Researcher: The target is a DUF3219 family protein: MQQTVILNDDLKLEPTNLSTDEVIDPKIGIERKTLSIDFKVTSEDYHRVATFLYKNDFDVNVPSLNLRFQAYIQKYTTSVTNLYKENQIGDYSLTLIEKMD

The starting nanobody, numbered sequentially along its chain, is: QVQLVESGGGLVQAGGSLRLSCAASGFTFIDNDMAWYRQAPGKQRELVAAIFTDGYAYYADFVKGRFTISRGNAKNTVYLQMNSLSVEDTAVYYCATRFSDEERPNPFYWGQGTQVTVSS

Predicted starting complex, target first:
Amino acid sequence: MQQTVILNDDLKLEPTNLSTDEVIDPKIGIERKTLSIDFKVTSEDYHRVATFLYKNDFDVNVPSLNLRFQAYIQKYTTSVTNLYKENQIGDYSLTLIEKMD
Amino acid sequence: QVQLVESGGGLVQAGGSLRLSCAASGFTFIDNDMAWYRQAPGKQRELVAAIFTDGYAYYADFVKGRFTISRGNAKNTVYLQMNSLSVEDTAVYYCATRFSDEERPNPFYWGQGTQVTVSS
């Protein structure tokens, strides 16, 4: 069964790898959820995905895990800087961390 | 080191215009997308506009055609032309860039901001 990650009830990601973890915030000692997502982005989708990630404010929903939380980007890497040429596929790695109120 | 320096903010009456500039250094400007964010007191920082290296531009819905982002690659500068300003546009405006590099500890870099105040 494929796992889907949905950001802001809008951007749907189909991960090639998905993992969850909890880290302890060193300032307050409380656990914060993290979600690490590997996914592919085509040249066709580049501007839509890249622009969406500039929002850096996400309602994260992973229905298969019954997981929902508010997050921002903790880590972000790609296999290519820009996907402007047709027929390219980039590998994206994204770690989201739970917002504290 | 990455530096982003915003300027052009100030006090303006509702309906007026301002042009913000952001001078960038410490990275290859032409290879990086640039963005403007804003933060009003008591609110979270929000994306206003982004301009990509191929010239594609994005605007948040609240811009409603009033703002224009542009870039001067020869001057390593990104601009935000703001027209038809209203009191609700009052905020500190930040220039930002994003890196996709596993070796950087933080994917986003920000300037110190420039204050825009719109009076009625």
């Amino acid at each position: 069964m494929q796992q889907t990650v949905i950001l802001n009830d809008d951007l749907k990601l189909e991960p090639t790898n998905l993992s969850t973890d909890e880290v302890i915030d060193p300032k307050i000692g409380i656990e914060r959820k993290t979600l690490s997502i590997d996914f592919k982005v085509t040249s066709e989708d580049y501007h839509r995905v890249a622009t969406f990630l500039y929002k850096n404010d996400f309602d994260v929903n992973v229905p298969s895990l019954n997981l929902r939380f508010q997050a921002y980007i903790q880590k972000y890497t790609t296999s290519v800087t820009n996907l402007y040429k047709e027929n390219q596929i980039g590998d994206y790695s994204l770690t989201l961390i739970e917002k504290m109120d | 080191q990455v530096q982003l320096v915003e300027s052009g903010g100030g006090l303006v009456q509702a309906g007026g215009s301002l042009r913000l500039s952001c001078a960038a250094s410490g990275f290859t400007f032409i290879d990086n997308d640039m963005a403007w964010y804003r933060q009003a007191p008591g609110k979270q920082r929000e994306l206003v506009a982004a301009i990509f290296t191929d010239g594609y531009a994005y605007y948040a819905d609240f811009v409603k055609g009033r703002f224009t982002i542009s870039r001067g690659n020869a001057k390593n500068t990104v601009y935000l032309q703001m027209n038809s300003l209203s009191v609700e546009d009052t905020a500190v405006y930040y220039c930002a860039t994003r890196f996709s590099d596993e070796e950087r500890p933080n994917p986003f870099y920000w300037g110190q901001g420039t204050q825009v105040t719109v009076s009625s």

Modeller: All the structures and binding effects discussed here are computed predictions, not laboratory measurements.

Researcher: What does D54V do? Binder D54, in CDR2, hydrogen-bonds to target H47 and rests against target Y84.

Modeller: Predicted affinity falls sharply, so the starting design remains our template. The mutant cannot be placed reliably on the target, but valine's side chain cannot hydrogen-bond, which may explain the loss.

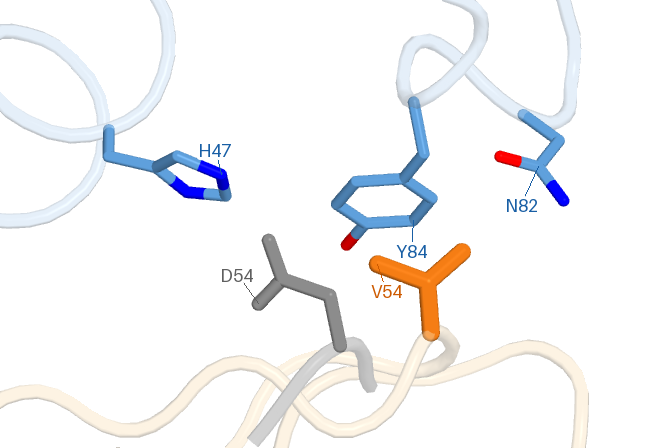
D54V, with the old side chain gray, the new one orange, and target H47, N82 and Y84 blue. The close-ups each come from a single predicted structure, whose polar contacts are dashed; the text counts only contacts that most of the models share.

Researcher: And D54S/D101E? It replaces the same aspartate along with binder D101, which grazes target Y76 and T77.

Modeller: It scores below the template. Again the binding arrangement is too uncertain to read, and neither substitution can be blamed alone.

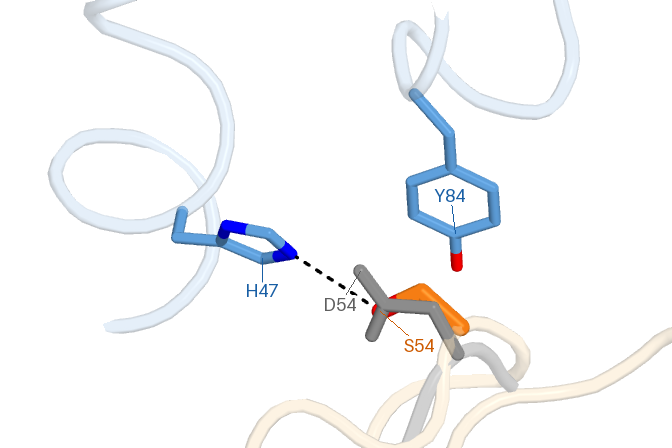
D54S beside target H47 and Y84.

Researcher: What about R98M in CDR3? The arginine hydrogen-bonds to the backbone of target A50 and lies against target Y54 and Y76.

Modeller: Predicted affinity rises greatly, and this mutant becomes the template. Methionine keeps both tyrosine contacts and adds target L53. This largely hydrophobic patch probably suits a flexible, nonpolar chain better than a charge that is costly to bury.

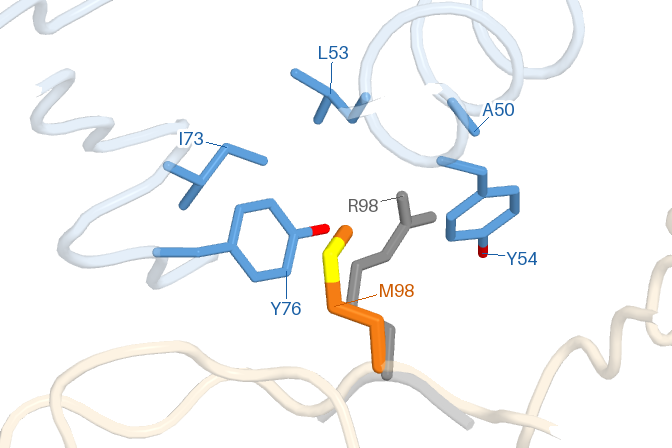
R98M among target A50, L53, Y54, I73 and Y76.

Researcher: Binder E102 touches target T77, and its backbone hydrogen-bonds to target K75. How does E102P fare?

Modeller: It scores about level with the template and is not kept. Proline still touches T77 but loses the hydrogen bond, suggesting that this bond contributes little overall.

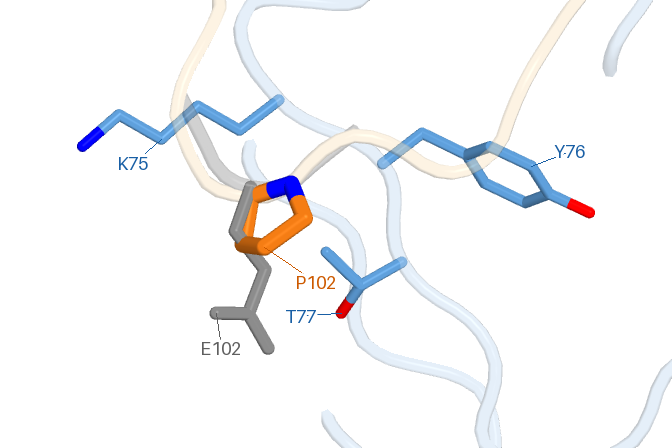
E102P near target K75, Y76 and T77.

Researcher: What happens with Y58K, where the binder's tyrosine leans on target T51?

Modeller: Predicted affinity falls. Lysine still reaches T51, while binder S100 and E102 lose touch with target T77. A ring may offer T51 a better packing surface than a flexible, charged chain.

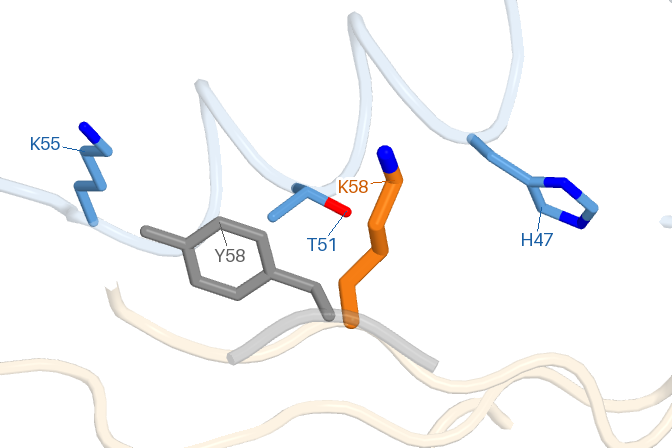
Y58K with target H47, T51 and K55.

Researcher: Binder P107 sits against target I73 and Y76. What does P107D do?

Modeller: The mutant scores below the template. Aspartate finds no lasting contact, and binder S100 loses its hydrogen bond to the backbone of target T78. Proline probably supplies both a nonpolar surface and a useful constraint on the loop.

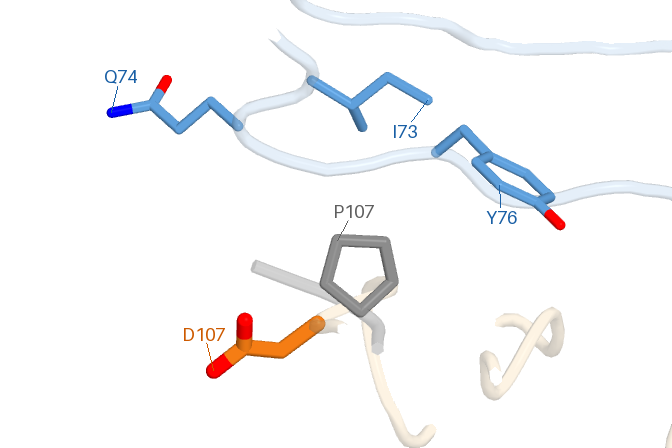
P107D beside target I73, Q74 and Y76.

Researcher: And P105D? That binder proline only brushes target Q74.

Modeller: Predicted affinity rises, so the template now carries R98M/P105D. Aspartate settles against Q74 and forms a salt bridge with target K75, while the backbone of binder M98 gains a hydrogen bond to target Y54. Fuller engagement of this target strand is the likely benefit.

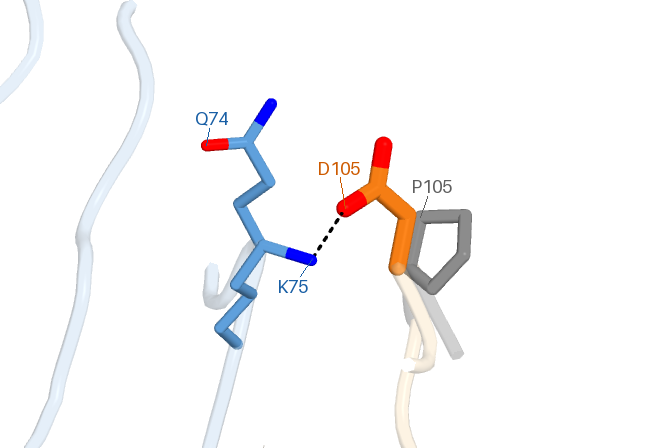
P105D beside target Q74 and K75.

Researcher: How about M98I? Besides that backbone bond, the methionine contacts target L53, Y54 and Y76.

Modeller: It scores below the template. Isoleucine keeps the tyrosine contacts but loses L53 and the backbone bond. Hydrophobicity alone seems insufficient, and methionine's longer, unbranched shape probably matters.

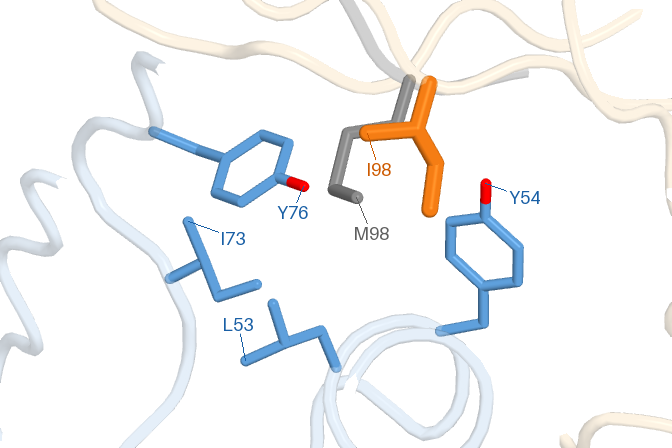
M98I among target L53, Y54, I73 and Y76.

Researcher: Binder F29, in CDR1, has no consistent contact with the target. What follows from F29V?

Modeller: Predicted affinity is essentially unchanged, and the template stays. Valine makes no consistent contact either, as expected for a position outside the interface.

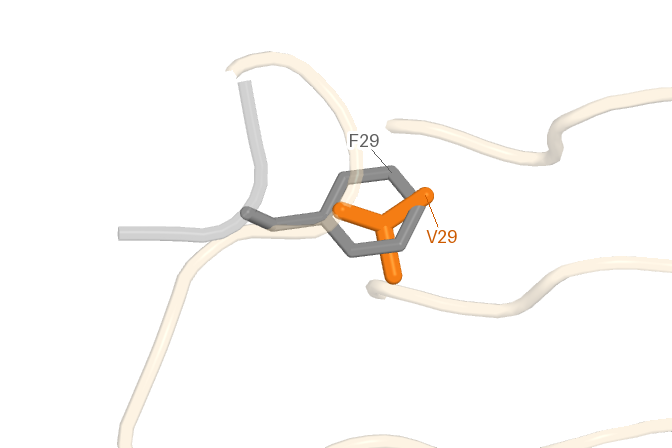
F29V, with no target residue close enough to draw.

Researcher: What about R104S? The binder's arginine just skims target Q74 and K75.

Modeller: It scores about the same as the template and is not adopted. Serine skims the same pair, so arginine's length and charge appear dispensable here.

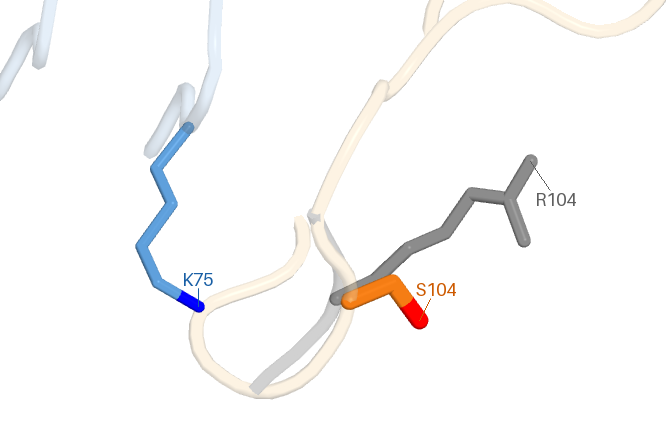
R104S near target K75.

Researcher: M98T/R104F replaces that arginine together with the methionine against target L53, Y54 and Y76. What is the result?

Modeller: Predicted affinity falls steeply. Threonine retains only Y54, phenylalanine scarcely reaches target K75, and binder D101 loses its backbone pairing with target Y76. The lost packing makes M98T the likelier cause, although this mutant does not separate the two substitutions.

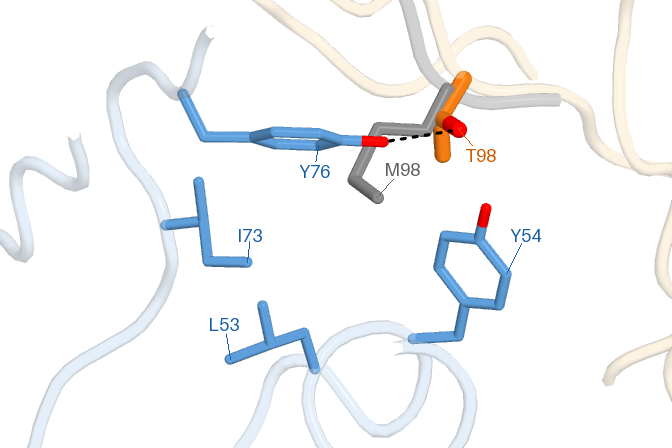
M98T among target L53, Y54, I73 and Y76.

Researcher: And R104Q alone, at that glancing contact with target Q74 and K75?

Modeller: Predicted affinity holds roughly steady, leaving the template as it is. Glutamine touches the pair just as lightly, again suggesting a peripheral position.

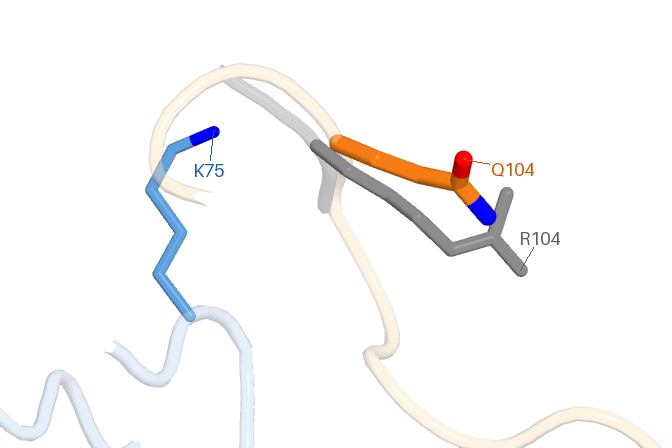
R104Q near target K75.

Researcher: How does D54S/Y58F fare? In this template, binder D54 hydrogen-bonds to target H47 and touches Y84, while binder Y58 meets target T51 and K55.

Modeller: It scores below the template. Serine keeps the H47 bond and the Y84 contact but packs less against H47, and phenylalanine keeps T51 but loses K55. The missing charge, the missing tyrosine hydroxyl or both could be responsible.

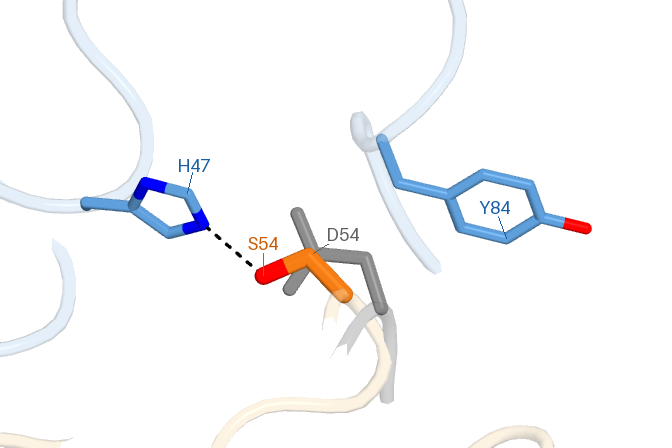
D54S with target H47 and Y84.

Researcher: What about F52L/D105I? Binder F52 lies against target H47, A50 and T51, and binder D105 touches target Q74 and makes the salt bridge with K75.

Modeller: This mutant scores above the template and replaces it, with M98 retained. Leucine keeps those helix contacts and adds target Y46, while isoleucine lies along Q74 and K75. The salt bridge is evidently not essential in this combination. Leucine may fit the helix better, or isoleucine may suit the nonpolar stems of Q74 and K75, but their contributions cannot be separated.

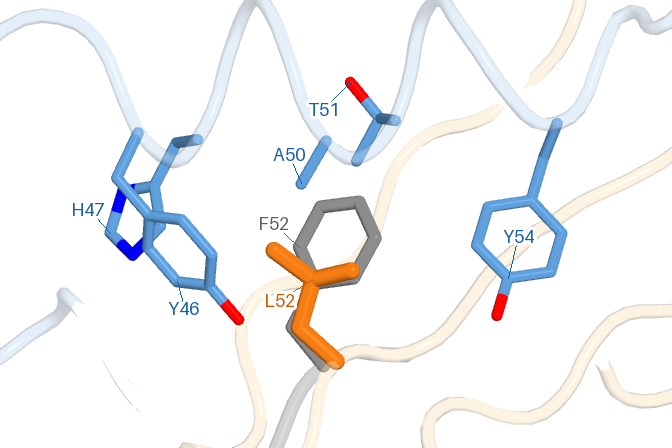
F52L among target Y46, H47, A50, T51 and Y54.

Researcher: M98R/P105 is the starting pair, so what does M98R/I105P do here? Binder M98 now contacts target Y54, I73 and Y76, and binder I105 contacts target Q74 and K75.

Modeller: It scores far below the template. Arginine touches target L53, Y54 and Y76 and hydrogen-bonds to the L53 backbone, while proline hardly reaches Q74. Binder N106 loses its backbone pairing with Q74, and binder P107 loses target I73. A charge in the hydrophobic patch and a looser hold on the strand probably both contribute, consistent with the earlier single substitutions.

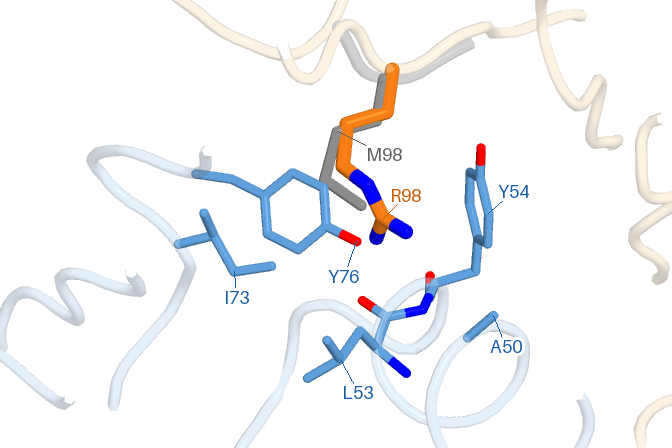
M98R among target A50, L53, Y54, I73 and Y76.

Researcher: And D54Y/F108L? Binder D54 still hydrogen-bonds to target H47 and touches Y84, and binder F108 rests on target Y54 and N56.

Modeller: Predicted affinity falls. The new tyrosine keeps the H47 bond and contacts target Y46, H47 and Y84, while leucine keeps both of phenylalanine's partners. These contacts do not readily explain the drop, and either substitution could cause it.

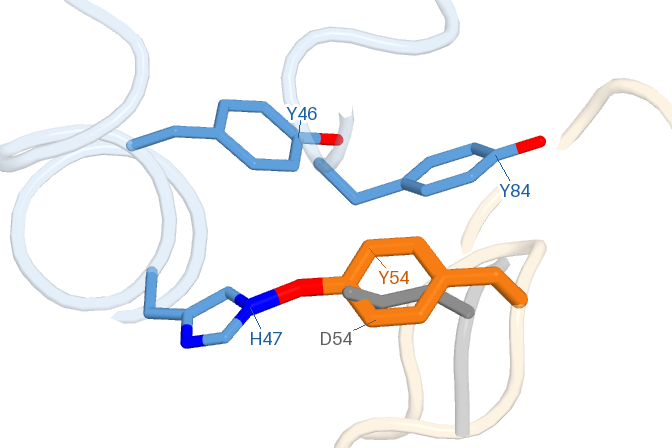
D54Y beside target Y46, H47 and Y84.

Researcher: Which design is best overall?

Modeller: The one carrying F52L/R98M/P105I relative to the start. It scores far above the starting design, and its interface is predicted with confidence: QVQLVESGGGLVQAGGSLRLSCAASGFTFIDNDMAWYRQAPGKQRELVAAILTDGYAYYADFVKGRFTISRGNAKNTVYLQMNSLSVEDTAVYYCATMFSDEERINPFYWGQGTQVTVSS

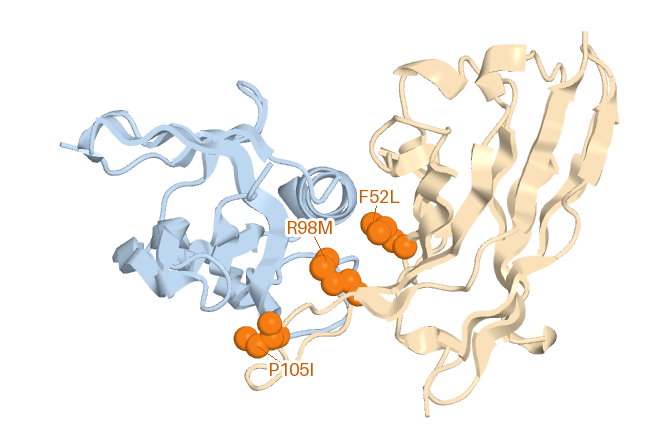
The final complex, with the target pale blue, the binder pale orange and the F52L/R98M/P105I side chains as orange spheres.

Researcher: What does this target want from a binder?

Modeller: The predictions most clearly favor a long, unbranched, nonpolar side chain at binder position 98, against target Y54, I73 and Y76. Methionine is preferred to arginine or isoleucine, and probably to threonine. Target Y54 is also surrounded by binder D33, A35, Y37, L47, A50 and F108.

Along the target strand from I73 to T78, they favor proline at binder 107 and a residue at 105 that engages target Q74 and K75, with binder D101 and N106 providing backbone pairing. Aspartate at 105 helps predicted affinity on its own, while isoleucine is supported only alongside leucine at 52.

Against the target helix, they favor keeping binder D54 for target H47 and binder Y58 for target T51 and K55. Every mutant replacing either scores lower, though only D54V and Y58K isolate the effect. Binder positions 29, 102 and 104 appear tolerant. The predictions argue against valine at binder 54, lysine at 58, a positive charge or short branched chain at 98, proline at 105 and aspartate at 107.